A binder for this site on the Bet v I/Major latex protein domain-containing protein, from the 50 kb inversion clade, faced a mixed chemical problem. It had to cover aliphatic, aromatic and methionine side chains spread over helix, strands and loops, while accommodating the carboxylates and amides among them, which are costly to remove from water without a polar partner. All structures and binding outcomes described here were computed rather than measured.

Target sequence: MGEESKAKWEGKFIVELAENSAEQVWPYIEDFCNIHKLIPLNICYKLEGMQGQPGLIRYCANTIKGDDADTETTIMNWAKEKLLSIDHVQRCLSYEIGENNMGFKSYVATMKVVAFNEDAEVGGCKIEWGFVSDPVEGWILQDLNSFIHSNLQVMAKNIEAACSEAT

Starting minibinder: EKELSVDEMIEILKDLLKKLESNGSPPPKFPFGLDKSEVKKIIKYLIKIAEKLKNEGGNEPSDEEAQEVIMIRIMVRALLDSFRKSR

This is the structural model for those sequences.
Amino acid sequence: MGEESKAKWEGKFIVELAENSAEQVWPYIEDFCNIHKLIPLNICYKLEGMQGQPGLIRYCANTIKGDDADTETTIMNWAKEKLLSIDHVQRCLSYEIGENNMGFKSYVATMKVVAFNEDAEVGGCKIEWGFVSDPVEGWILQDLNSFIHSNLQVMAKNIEAACSEAT
Amino acid sequence: EKELSVDEMIEILKDLLKKLESNGSPPPKFPFGLDKSEVKKIIKYLIKIAEKLKNEGGNEPSDEEAQEVIMIRIMVRALLDSFRKSR
């Protein structure tokens, strides 16, 4: 069977932070198990491994609240995500989605912080978020593209706000 | 694949909730490994969020609200597919 499997889904999204250096921004991206502070994610915590080391696993989940008669929290979607590599010099990490309830079978992502001008380390930077995945059953590629794009926009805004408060 | 409007999503979600509450044939499999009770709670929640967005009068949604709309669209599509396959 030549090309029986469907082509992989790929995407790459970029956001610019005009007033924050790559040095200022990278610590937020590198902090793997605290991504819920950067994006609309209800639950995120370390399941296994050590901060900053490949093999670190985070549990991520979104929840909903029941109606007025039922205040019980329901988990809608969840994933366990494993850090595959991290390079503090290149300001790049990669991770995969392992066990999850959304239908991801093979998803690997890369996040990178790139200075506008590496020689100066002055001025802004950009965050790149790329993925490669097998098609997700019940989804279309636009669903994944929209999800990553939206999260990246929110992430940049929250990092900019956090950087302003830290000065 | 065209995107559903907020009004279209509300109509679809209400119809799906009605189908789940009837004594008709159950759908074969719910998305995300959820059971019928969980799906009903989620649908009610999504209707509530979508109606809130509608009542805000077309103001640009917050970043969290925009994310919720994306998840609502994914869930609506997955549920429609599940019910279609149960026929």
């Amino acid at each position: 069977m030549g090309e029986e499997s469907k082509a992989k889904w790929e995407g790459k999204f970029i956001v610019e932070l005009a007033e924050n250096s790559a040095e200022q921004v990278w610590p937020y991206i590198e902090d793997f198990c605290n991504i819920h502070k950067l994006i609309p994610l209800n639950i995120c915590y370390k399941l296994e491994g050590m901060q900053g080391q490949p093999g670190l696993i985070r549990y991520c989940a979104n929840t909903i609240k029941g109606d007025d008669a039922d205040t019980e929290t329901t988990i809608m979607n969840w994933a366990k995500e494993k850090l595959l590599s991290i390079d503090h010099v290149q300001r790049c990490l990669s991770y995969e989605i392992g066990e999850n309830n959304m239908g991801f079978k093979s998803y690997v992502a890369t996040m990178k912080v790139v200075a506008f001008n590496e020689d100066a380390e002055v001025g802004g930077c950009k965050i790149e978020w790329g993925f490669v995945s097998d098609p997700v059953e019940g989804w279309i590629l636009q669903d994944l593209n929209s999800f990553i794009h939206s999260n990246l926009q929110v992430m940049a805004k929250n990092i900019e706000a956090a950087c302003s408060e830290a000065t | 694949e065209k995107e559903l409007s907020v009004d279209e999503m509300i109509e679809i979600l209400k119809d799906l909730l009605k189908k789940l509450e009837s004594n008709g044939s159950p759908p074969p499999k719910f998305p995300f490994g959820l059971d019928k009770s969980e799906v009903k709670k989620i649908i009610k929640y999504l209707i509530k969020i979508a109606e809130k967005l509608k009542n805000e009068g077309g103001n640009e949604p917050s970043d969290e609200e925009a994310q919720e709309v994306i998840m609502i669209r994914i869930m609506v599509r997955a549920l429609l597919d599940s019910f279609r396959k149960s026929r």

Each candidate was made by mutating the incumbent, meaning the best design up to that point.

## Candidate 1

p.Asp63Ile+p.Gln67Lys on the binder: predicted binding was down relative to the starting design. Both positions lay in helix 3. Asp63 had formed a salt bridge with target Lys157, whereas isoleucine offered only packing against target Gln153 and Val154. Lys67 kept the hydrogen bond to target Asn151 and added one to the Pro40 backbone, but left Phe147. Either the lost charge pair or the lost aromatic contact could have contributed.

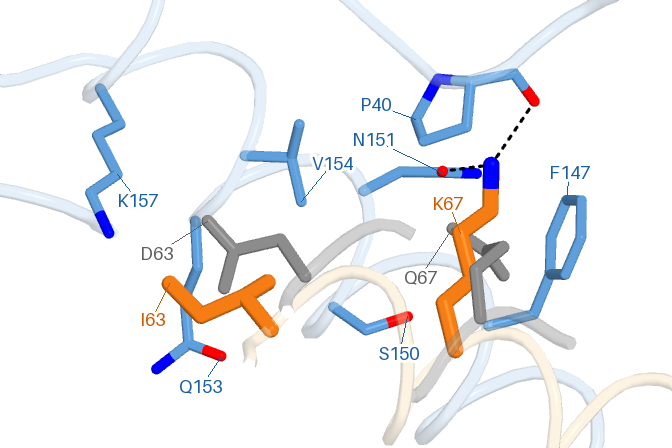
Binder p.Asp63Ile+p.Gln67Lys, with old side chains in gray, new ones in orange, and target residues including Pro40, Asn151 and Lys157 in blue. In every panel, a dashed line is a polar contact in that particular model; the text goes by what most predictions agree on, which may be fewer bonds.

## Candidate 2

The p.Glu1Asp form of the binder was predicted to grip the target just as tightly as the incumbent. The N-terminal glutamate had only grazed target Ile140, and the shorter acid grazed Ile140 and Gln142, so little was apparently at stake. The mutation was not kept.

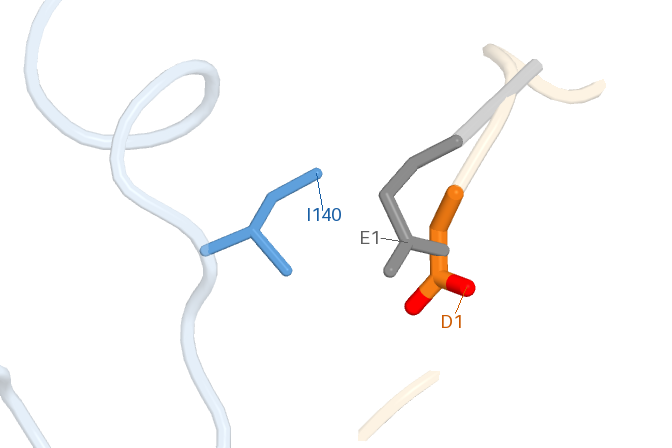
Binder p.Glu1Asp beside target Ile140.

## Candidate 3

For p.Tyr45Phe, the predicted outcome was essentially no change in affinity. Either ring at this helix 2 position rested against target strand residue Ile64, suggesting that the tyrosine hydroxyl contributed little. The incumbent stood.

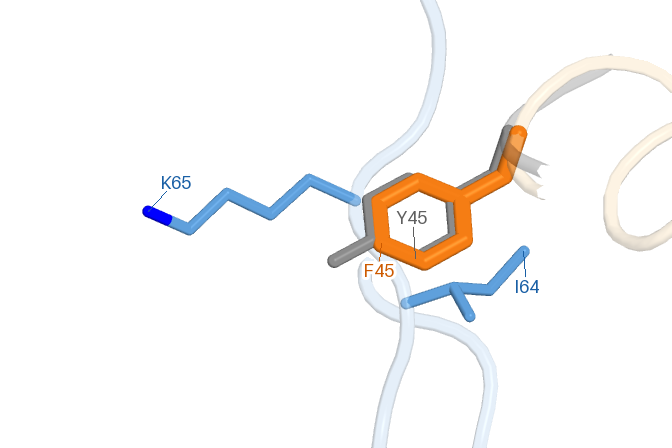
Binder p.Tyr45Phe with target Ile64 and Lys65.

## Candidate 4

The p.Lys48Arg variant was modelled to be about as good a binder as the incumbent. Lys48, in helix 2, had no stable partner, while arginine hydrogen-bonded to the backbone of target Lys65 and lay against Asp67. Such loop contacts may have done little more than replace interactions with water, and lysine was retained.

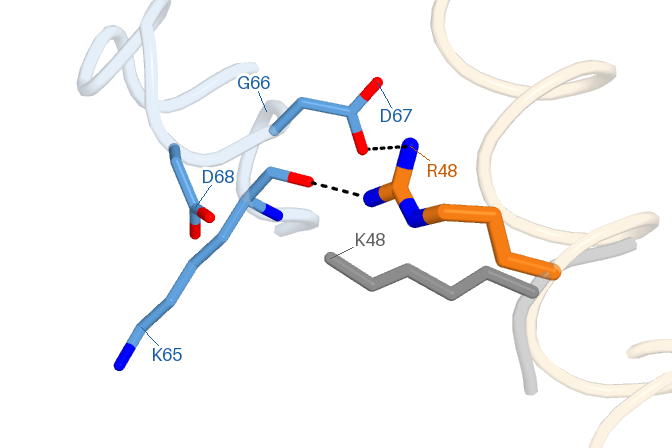
Binder p.Lys48Arg with target residues Lys65 to Asp68.

## Candidate 5

With p.Phe32Tyr+p.Glu38Phe in place, predicted binding fell. Binder loop residue Phe32 had contacted target Met76, Asn77, Asn101 and Met102, with a backbone hydrogen bond to Asn101; tyrosine kept only the Asn101 packing. In helix 2, Phe38 extended the existing contact with target Thr74 to Ile75 and Met76. However, binder Ile42 lost target Ile64 and Thr74, and binder Lys41 lost its salt bridge to target Glu72. The added bulk may have disturbed the fit, although neither mutation was tested alone.

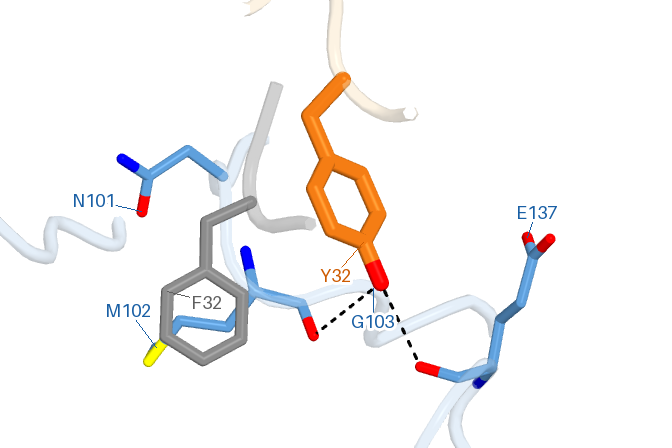
Binder p.Phe32Tyr near target Asn101 and Met102, with the old binder superposed on the new pose.

## Candidate 6

p.Lys41Ile+p.Tyr45Val on the binder left predicted binding flat against the incumbent. In helix 2, position 41 traded salt bridges with target Asp70 and Glu72 for packing against Thr71, while Val45 still reached target Ile64. A new salt bridge between binder Lys48 and target Asp67 may have compensated, or the original bridges may have been worth little. Neither mutation was kept.

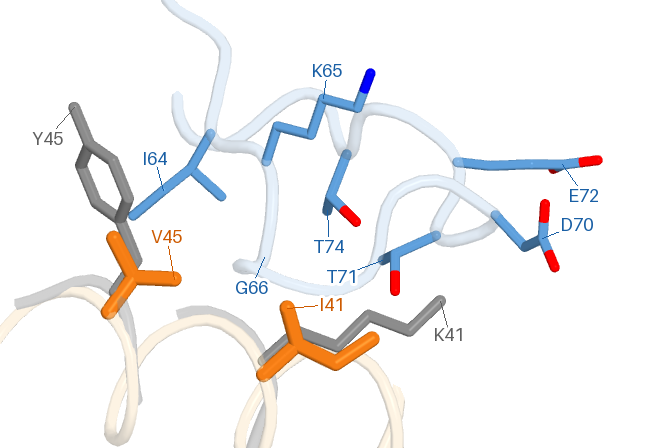
Binder p.Lys41Ile+p.Tyr45Val with target Ile64, Asp70, Thr71 and Glu72.

## Candidate 7

The p.Glu1Tyr form was expected to hold the target about as tightly as the incumbent. A marginal contact with target Ile140 gave way to an equally marginal one with Gln142. The ring apparently found no surface to bury from this terminal position, and it was not adopted.

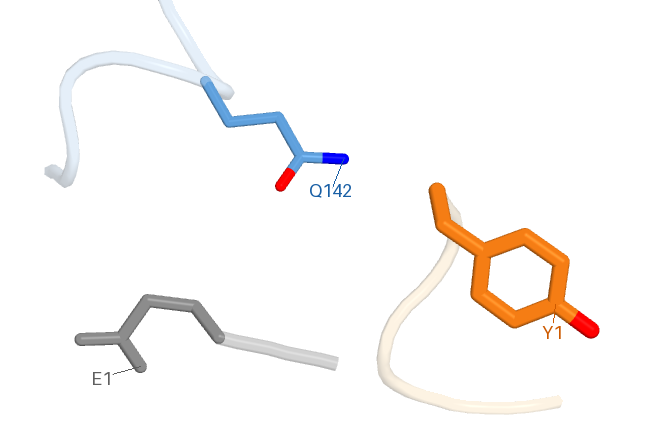
Binder p.Glu1Tyr near target Gln142, with the old binder superposed on the new pose.

## Candidate 8

For p.Arg77Asn, the prediction was no appreciable change in affinity. This helix 3 position stayed against target Ile140, but its salt bridge to Asp143 became a hydrogen bond. Binder Arg73, one turn away, took up a salt bridge with the same carboxylate, which plausibly offset the loss. Arg77 remained in the incumbent.

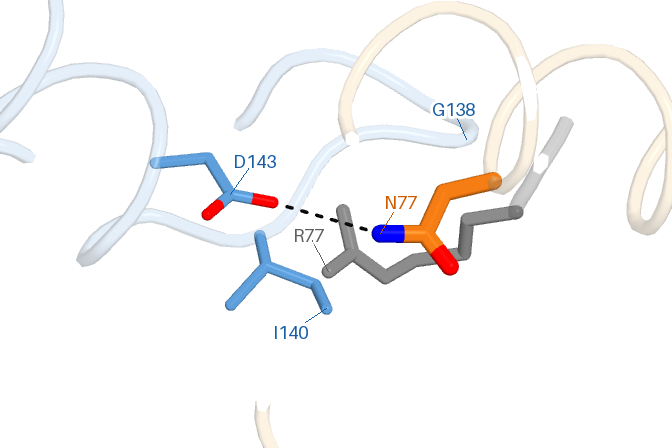
Binder p.Arg77Asn with target Gly138, Ile140 and Asp143.

## Candidate 9

The p.Gln67Ala+p.Arg77Leu variant was computed to be a worse binder than the incumbent. Ala67 gave up the hydrogen bond to target Asn151 and the packing against Phe147, and scarcely reached Pro40. Leu77 lost both the contact with target Ile140 and the salt bridge to Asp143. Binder Arg73 again paired with that aspartate, but this seemingly could not make up for contacts removed at two points along helix 3.

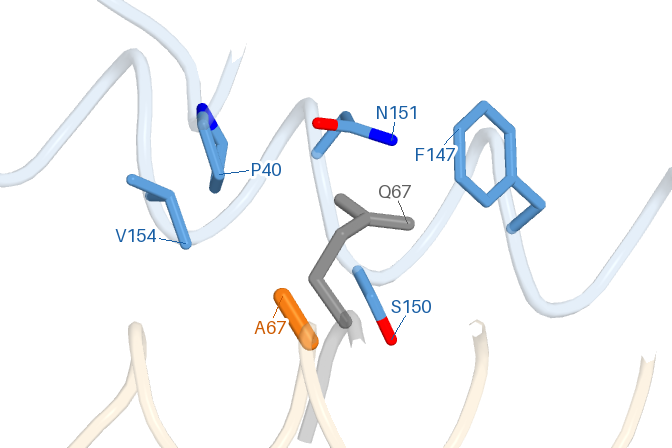
Binder p.Gln67Ala with target Pro40, Phe147, Ser150 and Asn151.

## Candidate 10

With p.Glu64Asp in place, predicted binding stayed level. Both acids at this helix 3 position only brushed target Pro40. Removing one methylene preserved the charge and cost no firm contact, and the mutation was set aside.

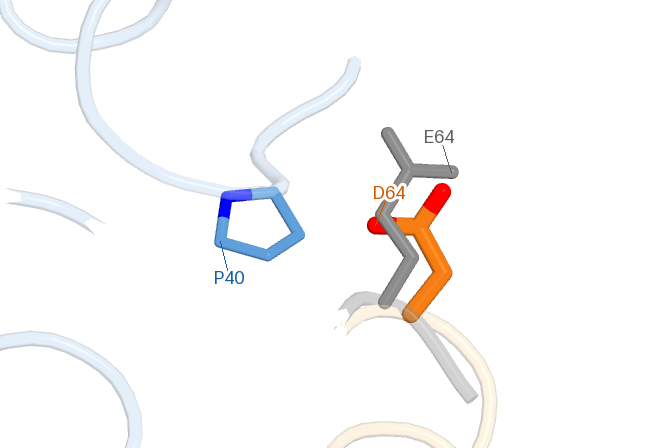
Binder p.Glu64Asp beside target Pro40.

## Candidate 11

p.Lys41Ala on the binder: computed binding was flat relative to the incumbent, which was retained. Truncation removed the salt bridges to target Asp70 and Glu72 and left only glancing contacts with Ile64 and Thr74. No replacement appeared elsewhere, suggesting that these bridges offered little net benefit, as is common for charge pairs accessible to water.

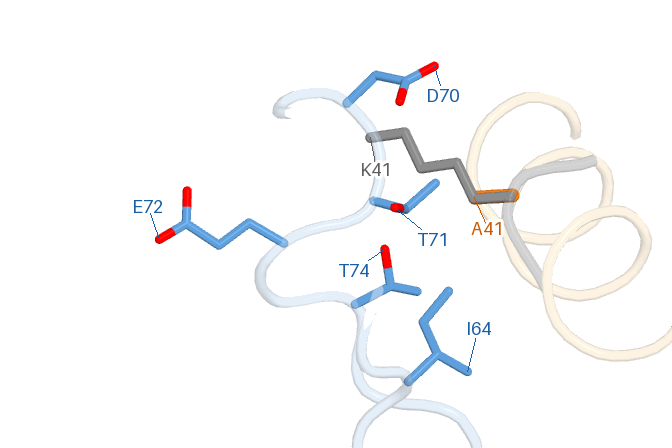
Binder p.Lys41Ala with target Ile64, Asp70, Glu72 and Thr74.

## Candidate 12

The p.Tyr45Thr+p.Asp63Trp form gripped the target about as tightly as the incumbent in the prediction. Thr45 maintained contact with target Ile64. Trp63 lay along target His149, Ser150 and Gln153 instead of Val154 and Lys157, and binder Glu64 took over the salt bridge to target Lys157. That replacement, not seen in candidate 1, might explain why losing Asp63 was tolerated here. The starting design remained the incumbent.

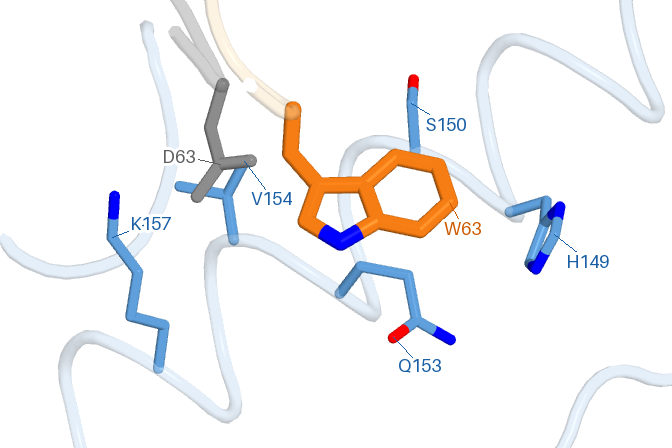
Binder p.Asp63Trp with target His149, Ser150, Gln153 and Lys157.

## Candidate 13

For p.Phe32Asn, the predicted outcome was a gain of affinity. Asparagine relinquished the contacts with target Met76, Asn77 and Met102, stayed against Asn101, and hydrogen-bonded to the Asn100 backbone. A compact amide probably suited this polar target loop better than an aromatic ring, consistent with the result for the tyrosine-containing pair.

Helix 3 contacts also shifted. Binder Ile74 gained target Phe147 and binder Arg77 gained packing against target Trp139 and Asp143, while binder Asp63 and Ile70 lost target Val154 and Phe147, respectively. Some of the benefit may therefore have been indirect. This candidate became the incumbent.

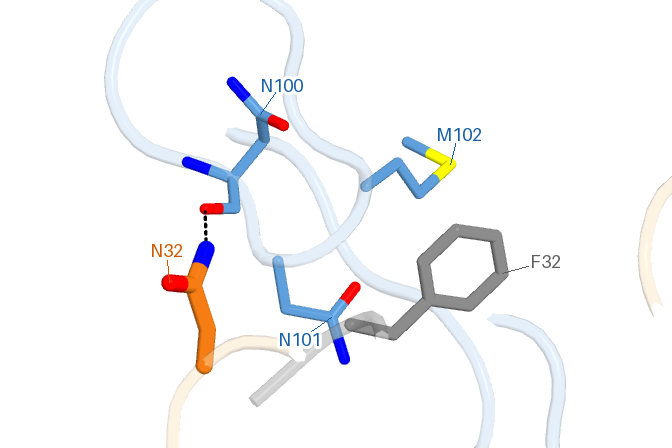
Binder p.Phe32Asn near target Asn100, Asn101 and Met102, with the old binder superposed on the new pose.

## Candidate 14

The p.Ile42Val+p.Ile74Arg variant was predicted to be a worse binder than the new incumbent. Val42, in helix 2, preserved contacts with target Ile64 and Met76. Ile74, in helix 3, had nestled against target Trp139, Asp143 and Phe147; arginine kept only Trp139 and added a hydrogen bond to the Met102 backbone. Placing a charge in this largely aromatic environment was a plausible penalty, but a cost from the smaller valine could not be excluded.

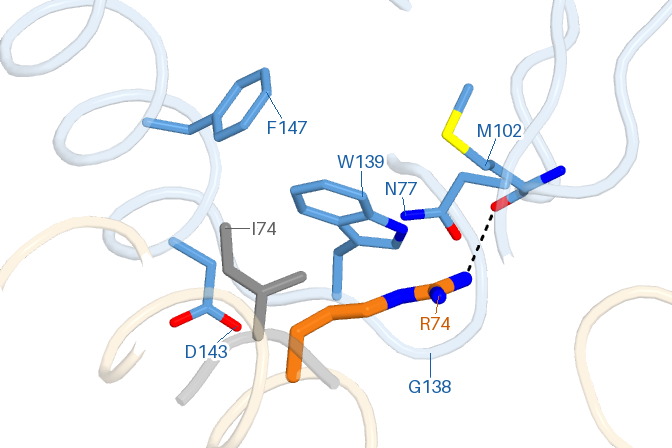
Binder p.Ile74Arg with target Met102, Trp139, Asp143 and Phe147.

## Candidate 15

With p.Lys85Gln in place, predicted binding fell steeply. Lys85, near the end of helix 3, had lain against target Glu137 and formed a salt bridge with it, whereas neutral glutamine hardly reached it. Binder Arg77 also lost contact with target Trp139. This single mutation suggested that the charge pair mattered far more than those of binder Lys41, perhaps by securing the helix against the target loop.

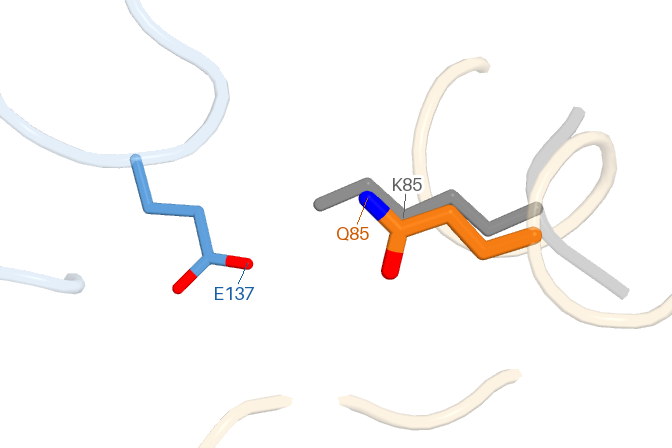
Binder p.Lys85Gln beside target Glu137.

## Candidate 16

p.Tyr45Val+p.Arg77Lys on the binder sent predicted binding far below that of the incumbent. Val45 retained target Ile64 and added Gly66. Lys77 kept target Trp139 and the salt bridge to Asp143, and hydrogen-bonded to the Gly138 backbone, but no longer packed against Ile140 or Asp143. Binder Asn32, Glu38 and Ile74 also lost packing, and binder Glu3 approached the like-charged target Asp143.

Valine had been tolerated in candidate 6, hinting at lysine as the cause; the tolerated binder Asn77 had notably kept target Ile140. Those results preceded p.Phe32Asn, however, so the attribution remained uncertain.

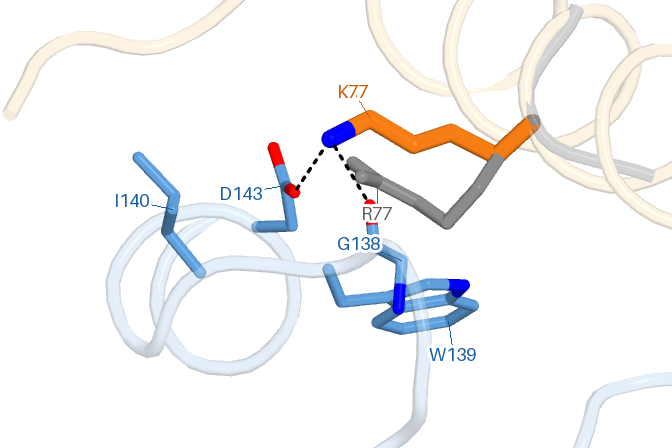
Binder p.Arg77Lys near target Gly138, Trp139, Ile140 and Asp143, with the old binder superposed on the new pose.

## Candidate 17

The p.Ser5Thr+p.Asp81His form was predicted to grip the target more tightly than the incumbent. Loop position 5 made no lasting target contact as either residue. In helix 3, Asp81 had touched target Gly138 while holding a negative charge close to Glu137. Histidine kept the Gly138 contact, packed against Glu137 and hydrogen-bonded to it. Binder Pro31 and Asn32 also gained contacts with target Asn101 and Trp78, respectively. Replacing repulsion with a hydrogen bond was the likeliest explanation, although the mutations were not separated. Both were carried forward.

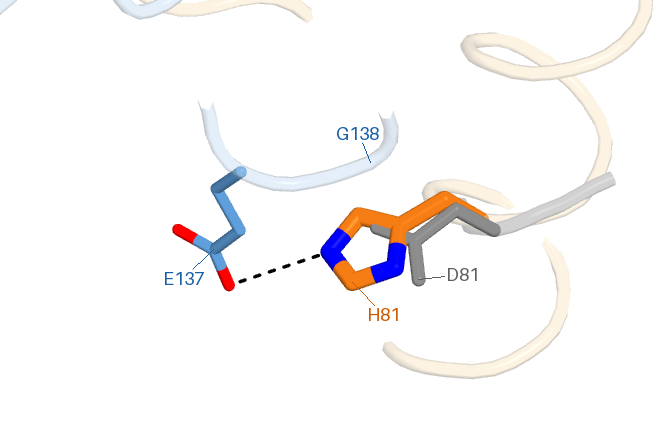
Binder p.Asp81His with target Glu137 and Gly138.

## Candidate 18

For p.Lys41Leu+p.Gln67Leu, the predicted outcome was no clear change in affinity. Leu41 lost the salt bridge to target Glu72 and only skimmed Ile64 and Thr74. Leu67 kept target Pro40 and Ser150 and replaced the Asn151 hydrogen bond with packing, while binder Ile70 regained target Phe147. Filling the space at position 67 may thus have substituted for the polar bond. Neither mutation was kept.

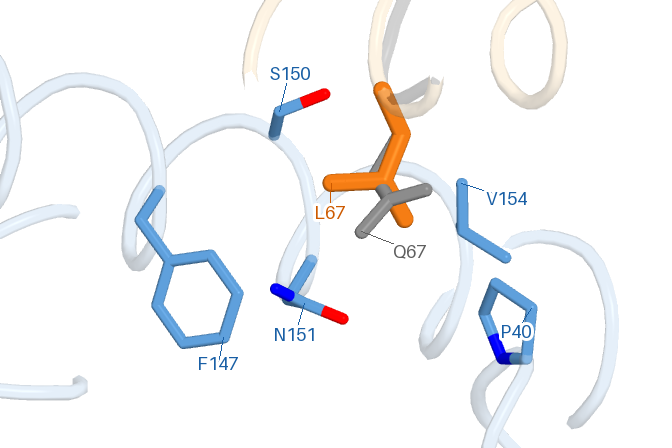
Binder p.Gln67Leu with target Pro40, Phe147, Ser150 and Asn151.

## Resulting design

The best design was candidate 17, which carried p.Ser5Thr+p.Phe32Asn+p.Asp81His. It was predicted to bind far better than the starting design, and its interface was modelled with confidence.

Final sequence: EKELTVDEMIEILKDLLKKLESNGSPPPKFPNGLDKSEVKKIIKYLIKIAEKLKNEGGNEPSDEEAQEVIMIRIMVRALLHSFRKSR

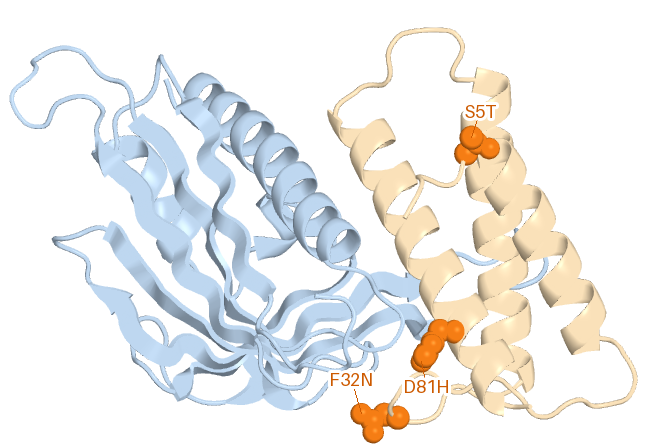
The whole final complex, with the target in pale blue, the binder in pale orange and side chains that differ from the start as orange spheres.

The predictions favored a binder whose helix 3 complemented the target from Glu137 to Phe147. This meant a cation at binder position 85 and a nonacidic hydrogen-bonding residue at 81, both facing target Glu137. It also meant a hydrophobic Ile74 against target Trp139 and Phe147, and an Arg77 reaching both target Ile140 and Asp143. In the binder loop, a small amide at position 32 was preferred beside target Asn100 and Asn101.

Binder Ile42, Met71 and Met75 supplied nonpolar cover for target Met76, although the two binder methionines were never varied. Position 67 appeared to accept glutamine or leucine against target Pro40. Binder positions 1, 41, 48 and 64 tolerated the substitutions tried without predicted gain, as position 45 usually did.

The predictions argued most directly against neutralizing binder Lys85 or keeping phenylalanine at 32. Less certainly, because the evidence came from paired mutations, they disfavored an acid at 81, arginine at 74, alanine or lysine at 67, and replacements at 77 that gave up contact with target Ile140.